Side-chain replacements in a nanobody designed against a nucleotidyltransferase domain

The target was a bacterial polymerase beta nucleotidyltransferase domain-containing protein.

Target sequence: MEEKALLDQVSDSQRSLYVTSTGLKMLLEKKEALIQLCEKFELERLYVFGSVLGHTFSEESDYDFLIKFKDIPFERYTDNYFALHEALESLLNRQIDLLTENSLSNKFFKDQITNSRLLLYAA

Starting nanobody, numbered sequentially along the chain: EVQLVESGGGLVQPGGSLTLSCAASGFFIGLGENAWYRQAPGKKRELVAYIPINGRTKYMKSVKGRFTISRDNAKNSVYLQMNSLRAEDTAVYYCAALGYYTYRPYWGQGTLVTVSS

Structure prediction before any mutation:
Amino acid sequence: MEEKALLDQVSDSQRSLYVTSTGLKMLLEKKEALIQLCEKFELERLYVFGSVLGHTFSEESDYDFLIKFKDIPFERYTDNYFALHEALESLLNRQIDLLTENSLSNKFFKDQITNSRLLLYAA
Amino acid sequence: EVQLVESGGGLVQPGGSLTLSCAASGFFIGLGENAWYRQAPGKKRELVAYIPINGRTKYMKSVKGRFTISRDNAKNSVYLQMNSLRAEDTAVYYCAALGYYTYRPYWGQGTLVTVSS
């Protein structure tokens, strides 16, 4: 669960996206705080996807996150989801889309995200 | 525009019953996860009931057997049936949505339930 894991997992094509994305650079400037939130809210994985990985990201763009929680009871699952969303919006001063792996029941959307995402945190 | 609008709160005597409604607009309720939360004065907000996409409901221990969460896809609404109400059930009740089609959490503005003799 460390920034080293993110950098070690970056492929050549993902590195190209990283170099050109202003939104991703801004996220990585806050990586220690992001790691602390992931630990606090019991995440197993955090991904980013969407415009932040390309050229279309702007000051008005939302960050799109995909998460997987550790195996936690349902009441902590719902509480952590809402609290994490609030904390991410506060940290990044921006609207946040926050999807869970459980919510990816749509096959087309699941395939689209799986093929165009960047791992930011793994426990 | 995603909105959740609760209704059905009010004053009820102990042992009484009340049905809360949560009307959703801007998304289809049947493809998401929904919850009811409540917040009593001076206390932090707590989960009451949860309905996942597959419909297998879950409840906090203090309300299990007394409260029932349900979803009516034709009316695009979520309900909380509250039976055998007690003074400690007094709170503002909030409908919440999570899941794929909302992309982010949404909350209603809340409806007040007062249980008083």
């Amino acid at each position: 669960m460390e920034e080293k894991a993110l950098l070690d997992q970056v492929s050549d094509s993902q590195r190209s996206l990283y170099v050109t994305s202003t939104g991703l650079k801004m996220l990585l400037e806050k990586k220690e705080a992001l790691i602390q939130l992931c630990e606090k809210f019991e995440l197993e994985r955090l991904y980013v996807f969407g415009s932040v990985l390309g050229h279309t990201f702007s000051e008005e763009s939302d960050y799109d996150f995909l998460i997987k929680f550790k195996d936690i009871p349902f009441e902590r699952y719902t509480d952590n989801y809402f609290a994490l969303h609030e904390a991410l919006e506060s940290l990044l001063n921006r609207q946040i889309d926050l999807l869970t792996e459980n919510s990816l029941s749509n096959k087309f959307f699941k395939d689209q995200i799986t093929n165009s995402r960047l791992l930011l945190y793994a426990a | 525009e995603v909105q959740l609008v609760e209704s059905g709160g009010g004053l009820v005597q102990p042992g009484g019953s009340l049905t809360l409604s949560c009307a959703a607009s801007g998304f289809f309720i049947g493809l998401g996860e929904n919850a009811w939360y409540r917040q009593a004065p001076g206390k932090k907000r707590e989960l009451v009931a949860y309905i996942p996409i597959n419909g297998r409901t879950k409840y906090m221990k203090s309300v299990k057997g007394r409260f029932t969460i349900s979803r009516d896809n034709a009316k695009n609404s979520v309900y909380l049936q509250m039976n055998s109400l007690r003074a400690e059930d007094t709170a503002v009740y909030y409908c919440a949505a999570l899941g794929y089609y909302t992309y982010r959490p949404y909350w209603g503005q809340g409806t007040l339930v007062t249980v008083s003799s």

All structures and binding effects described here, however reasonable they appear, were computed rather than measured.

The first variant carried p.Tyr100Lys in the binder's CDR3 and ranked far lower than the starting design, which remained the parent sequence. Tyr100 had rested against target Ser103, Asn106 and Phe109, whereas the lysine variant could not be placed reliably on the target. A positive charge may be poorly accommodated beside these uncharged residues.

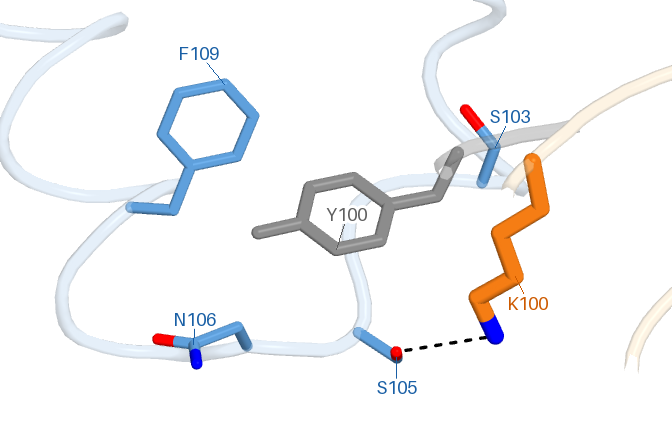
Replacement p.Tyr100Lys, with the old side chain in gray, the new one in orange, and target Ser103, Ser105, Asn106 and Phe109 in blue. Throughout, dashed lines are the polar contacts of just the one model drawn; only those that persist from model to model count as bonds in the text.

The CDR3 replacement p.Tyr103Phe was predicted to be harmless but brought no gain and was not retained. Phenylalanine kept the packing against target Asp97 and Leu99 and the main-chain hydrogen bond with target Leu98, losing only the contact with target Phe109. The tyrosine hydroxyl thus appeared dispensable.

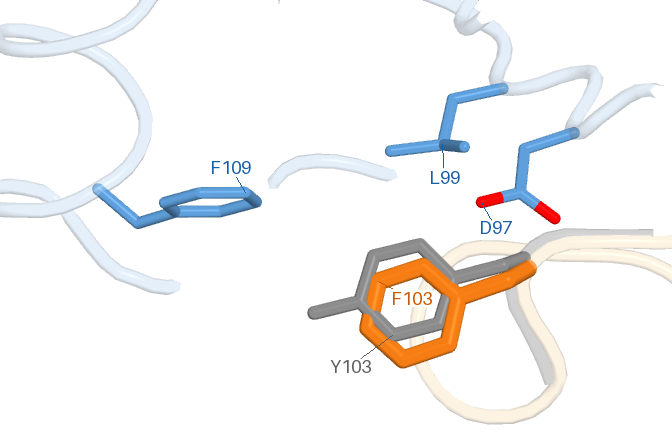
Replacement p.Tyr103Phe beside target Asp97, Leu99 and Phe109.

Combining p.Leu31Gly in CDR1 with p.Tyr103Phe was favored by the calculation, and this variant became the parent sequence. Leu31 had made no stable contact, Gly31 grazed target Ser105, and Phe103 kept all of the tyrosine's contacts. Since p.Tyr103Phe alone was neutral, the gain probably came from the glycine, perhaps by letting CDR1 relax.

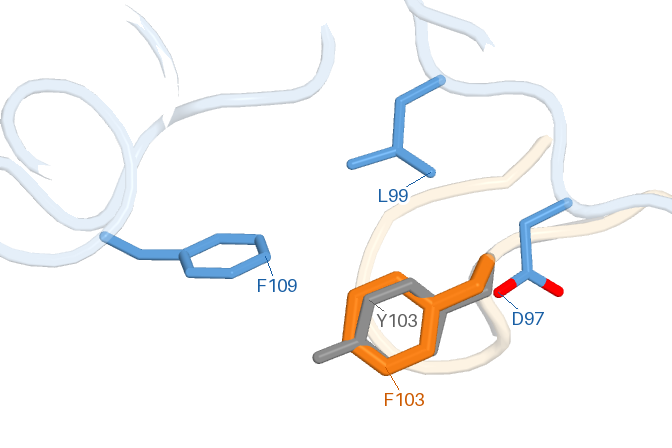
Replacement p.Tyr103Phe in the double variant, with target Asp97, Leu99 and Phe109.

On this background, p.Tyr100Gly was predicted to strengthen binding and was carried forward. The tyrosine, which by then lay against target Leu104, gave way to a glycine that only brushed target Leu99 and Ser103. Such light contacts did not explain the gain, but less bulk or a freer backbone may have helped CDR3 settle.

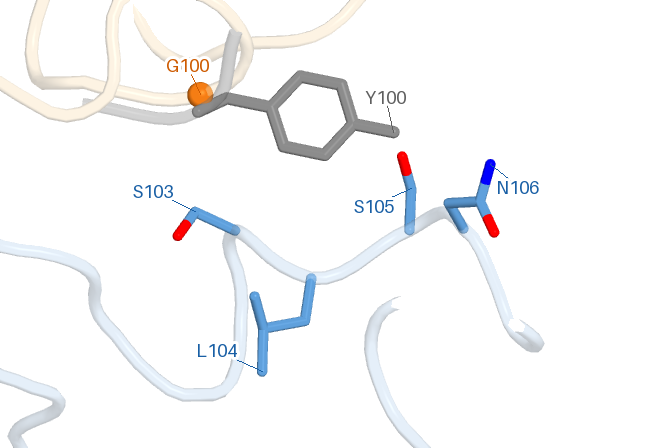
Replacement p.Tyr100Gly near target Ser103, Leu104, Ser105 and Asn106.

A CDR3 variant with p.Phe103Met, p.Arg104Val and p.Pro105Phe was far inferior to the parent sequence by the score and gave no dependable model of the complex. Phe103 had packed against target Asp97, Leu99 and Phe109, Arg104 had formed salt bridges with target Asp62 and Asp97, and Pro105 had sat against Tyr81, Phe82 and His85 of a target helix. Lost charge pairing and crowding at the helix were both plausible causes.

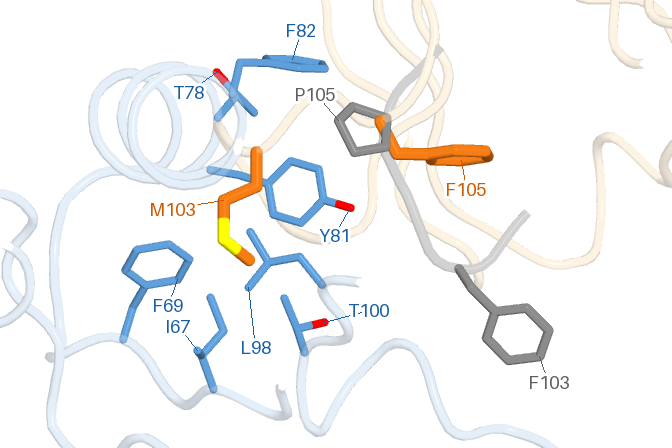
Replacements p.Pro105Phe and p.Phe103Met laid onto the parent pose, with target residues including Thr78, Tyr81, Phe82 and Leu98.

The CDR3 pair p.Gly99Asp and p.Pro105Ala was strongly disfavored by the calculation, and its binding mode was uncertain. Binder Gly99 had hydrogen-bonded through its backbone to target Tyr81, which Pro105 also touched. Adding a charged side chain while removing the proline ring may have disturbed the loop there.

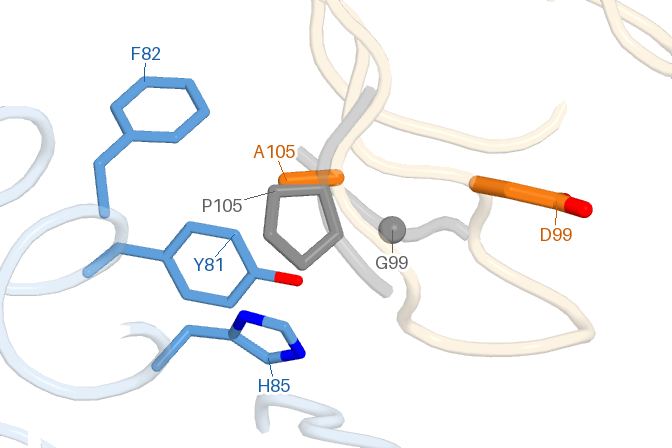
Replacements p.Pro105Ala and p.Gly99Asp laid onto the parent pose, with target Tyr81, Phe82 and His85.

Introducing p.Ile53Arg in CDR2 with p.Gly100Lys was predicted to weaken binding greatly, and no reliable complex emerged. Ile53 had packed against target Ser103, close to binder Gly100. Both replacements brought long, positive side chains to this patch, echoing the earlier lysine result, although the arginine's share was unknown.

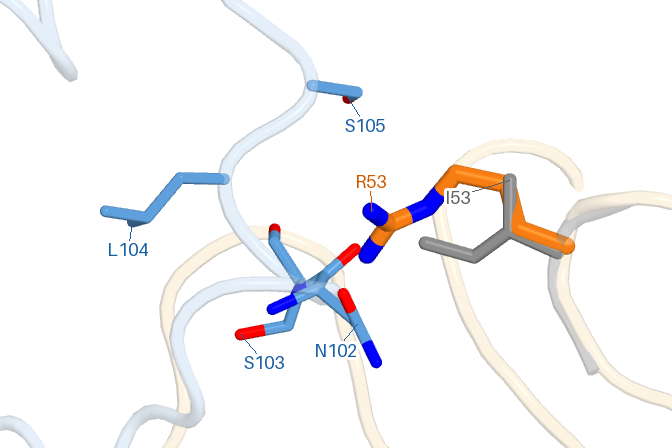
Replacement p.Ile53Arg laid onto the parent pose, with target Asn102, Ser103, Leu104 and Ser105.

The variant combining p.Lys58Asn in CDR2 with p.Phe103Gly and p.Pro105Ala ranked about level with the parent sequence and was not adopted. Asn58 still met target Phe74, while Ala105 lost contact with target Tyr81. Gly103 gave up the ring's packing but kept the main-chain bond with target Leu98 and added backbone hydrogen bonds to target Tyr81 and His85. Binder Met60 also reached target Phe74 and Glu75, and the binder's Gly100 backbone bonded to target Ser103. These gains may have offset the losses.

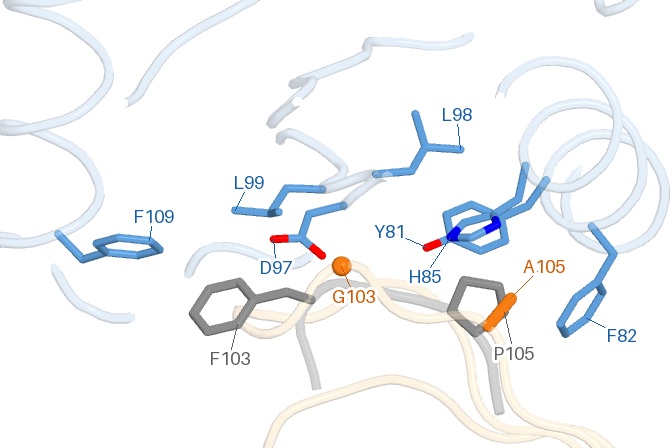
Replacements p.Phe103Gly and p.Pro105Ala, with target Tyr81, Phe82, His85, Asp97, Leu98, Leu99 and Phe109.

Together, p.Ala97Met and p.Arg104Asp in CDR3 ranked far lower, without a trustworthy placement on the target. Aspartate at binder position 104 would be expected to repel target Asp62 and Asp97, the arginine's former partners. Ala97 had only grazed target Phe82, and the larger methionine may also have fitted poorly.

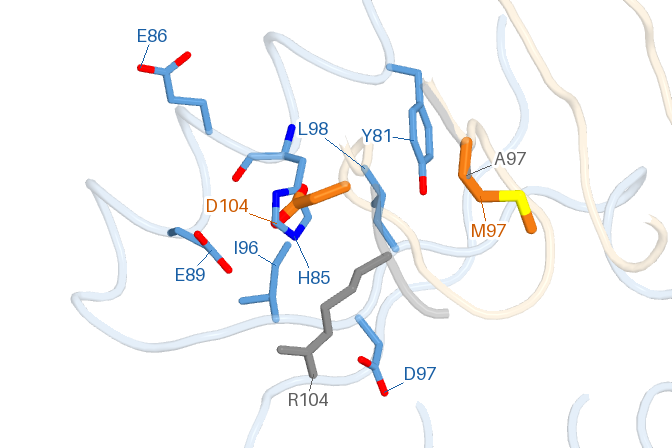
Replacements p.Arg104Asp and p.Ala97Met laid onto the parent pose, with target residues including His85, Glu86, Glu89 and Asp97.

In CDR1, p.Glu33Gly with p.Asn34Met was predicted to be harmful. Glycine removed the hydrogen bond and packing between Glu33 and target Tyr77, and binder Tyr50 lost its contacts with target Phe74 and Tyr77. Neither residue at position 34 engaged the target steadily. This suggested a loosened hold on the aromatic patch, though an indirect effect of methionine could not be excluded.

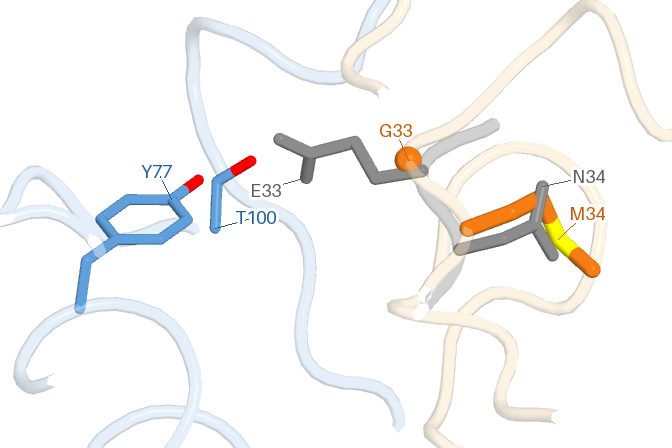
Replacements p.Glu33Gly and p.Asn34Met, with target Tyr77 and Thr100.

A variant bearing p.Gly32Ala, p.Glu33Ala and p.Pro105Ala was greatly inferior by the score, and its position on the target was unresolved. Gly32 had made no lasting contact, but alanine could supply neither the Glu33 hydrogen bond to target Tyr77 nor the rigidity of Pro105. CDR1 and CDR3 may therefore have been disturbed at once.

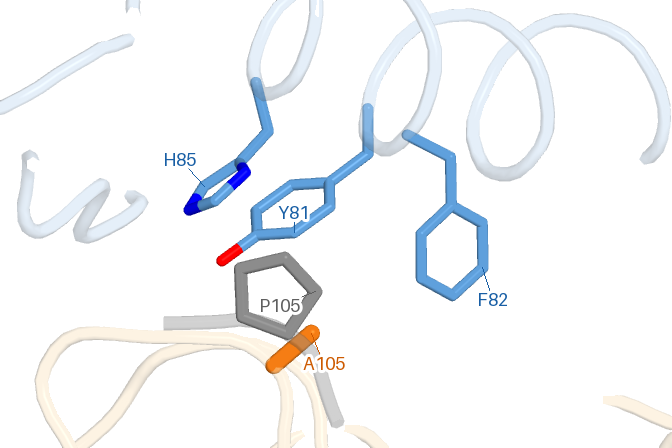
Replacement p.Pro105Ala in the triple-alanine variant, with target Tyr81, Phe82 and His85.

The calculation strongly disfavored p.Leu98Ile combined with p.Pro105Ala. Binder Ile98 still packed against target Thr78, Tyr81 and Phe82 but lacked the leucine's backbone hydrogen bond to Tyr81, while Ala105 kept the proline's partners. Isoleucine branches closer to the backbone and may have strained a CDR3 already deprived of its proline.

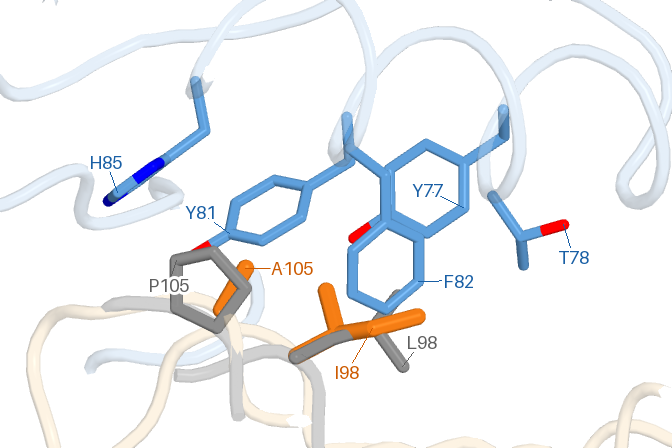
Replacements p.Leu98Ile and p.Pro105Ala, with target Tyr77, Thr78, Tyr81, Phe82 and His85.

Pairing p.Gly100Ala with p.Arg104Lys was predicted to weaken binding severely. Ala100 rested against target Ser103. Lys104 touched target His85 and kept the hydrogen bond to target Gln95, but the salt bridges to Asp62 and Asp97 were gone. Lysine apparently could not span these carboxylates as arginine's broad guanidinium group had, although the alanine may have added to the penalty.

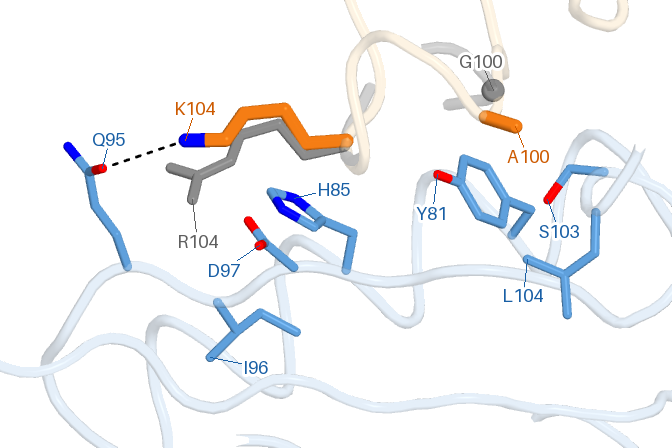
Replacements p.Arg104Lys and p.Gly100Ala, with target residues including His85, Gln95, Asp97 and Ser103.

With p.Tyr50Ile in CDR2 and p.Gly100Met, the nanobody ranked far lower and had no well-defined bound arrangement. Tyr50 had covered target Phe74, Tyr77 and Thr78, a surface likely to suit a flat ring better than isoleucine. Methionine also restored bulk where glycine had been favored, so neither replacement could be singled out.

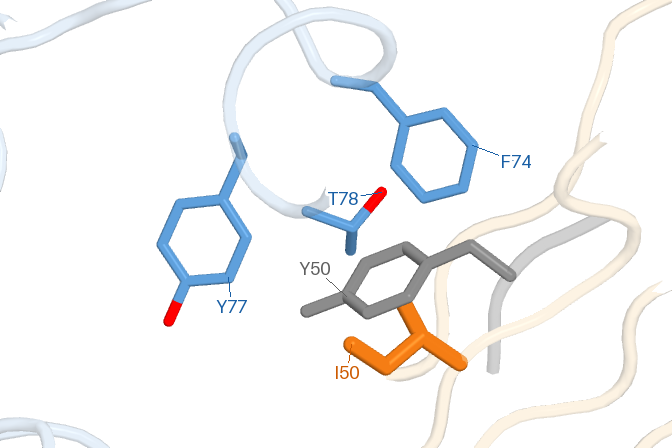
Replacement p.Tyr50Ile beside target Phe74, Tyr77 and Thr78.

Tested alone, p.Pro105Ala was inferior to the parent sequence by the score. Alanine still touched target Tyr81, Phe82 and His85, and binder Met60 gained contacts with target Phe74 and Glu75, so the contacts did not account for the decline. Proline may help hold CDR3 in shape, a role seemingly compensated for in the earlier variant containing Asn58 and Gly103.

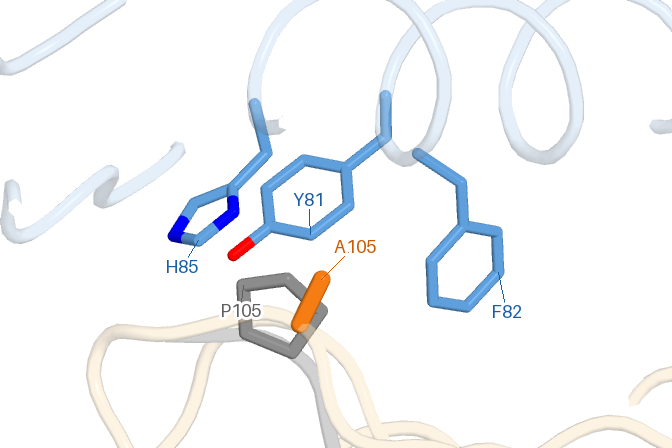
The single replacement p.Pro105Ala, with target Tyr81, Phe82 and His85.

The single replacement p.Arg104Ser was predicted to be harmful. Serine formed a hydrogen bond to target Asp97 but lost the salt bridges to target Asp62 and Asp97 and the bond to Gln95. A short, neutral side chain appeared to be an incomplete substitute at this acidic site.

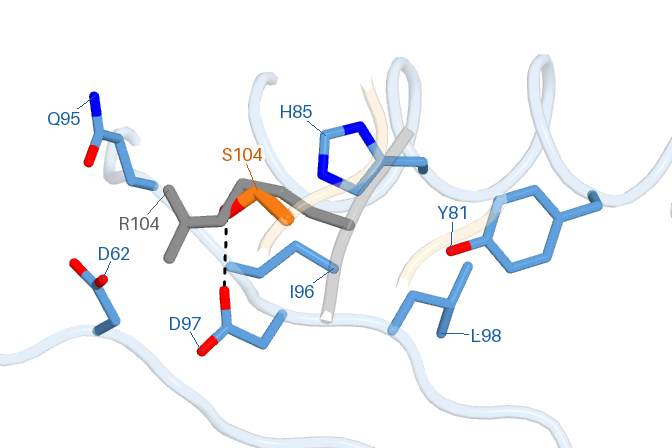
Replacement p.Arg104Ser, with target residues including Asp62, His85, Gln95 and Asp97.

The combination of p.Thr57Ala and p.Lys58Leu in CDR2 with p.Phe103Tyr was superior by the score and was retained. Position 57 made no stable target contact before or after, and Tyr103 kept the phenylalanine's partners. Leu58, like the lysine, lay against target Phe74, binder Met60 gained contacts with target Phe74 and Glu75, and binder Leu98 shifted from target Thr78 to Tyr77. A hydrophobic leucine plausibly suited the Phe74 ring better, but no variant isolated it.

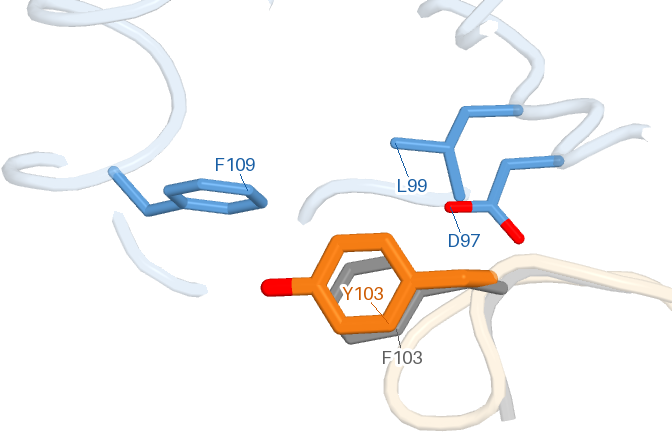
Replacement p.Phe103Tyr beside target Asp97, Leu99 and Phe109.

This variant was the best overall, ranking far higher than the starting design with a confidently predicted interface. Its net changes were p.Leu31Gly, p.Thr57Ala, p.Lys58Leu and p.Tyr100Gly.

Final sequence: EVQLVESGGGLVQPGGSLTLSCAASGFFIGGGENAWYRQAPGKKRELVAYIPINGRALYMKSVKGRFTISRDNAKNSVYLQMNSLRAEDTAVYYCAALGGYTYRPYWGQGTLVTVSS

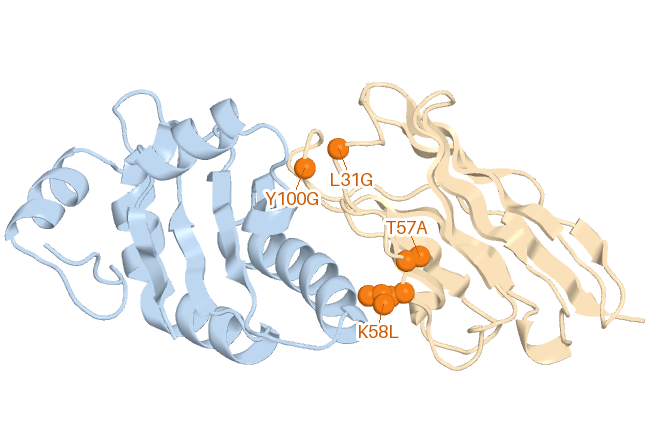
The whole final complex, with the target in pale blue, the binder in pale orange, and side chains that differ from the start as orange spheres.

Overall, the predictions favored a binder that covered the target's helical Phe74, Tyr77, Tyr81 and Phe82 with aromatic and hydrophobic side chains. Binder Tyr50, Leu58, Leu98 and Pro105 did this alongside framework Leu47, Met60 and Trp107. Binder Glu33 added a hydrogen bond to target Tyr77, and framework Tyr37 bonded to target Thr78 and Asp79, although the framework positions were never varied. At the target's acidic Asp62 and Asp97, the predictions favored arginine at binder position 104, next to a main-chain bond from position 103 to the target strand, where tyrosine and phenylalanine served about equally. Glycine was preferred to the original bulky residues at binder positions 31 and 100.

The clearest replacements to avoid, each disfavored on its own, were lysine at binder position 100, serine at 104 and alanine at 105. Other replacements of Arg104, and changes to binder Glu33, Tyr50, Leu98 or Gly99, also ranked lower, but only in combinations that left their individual costs uncertain.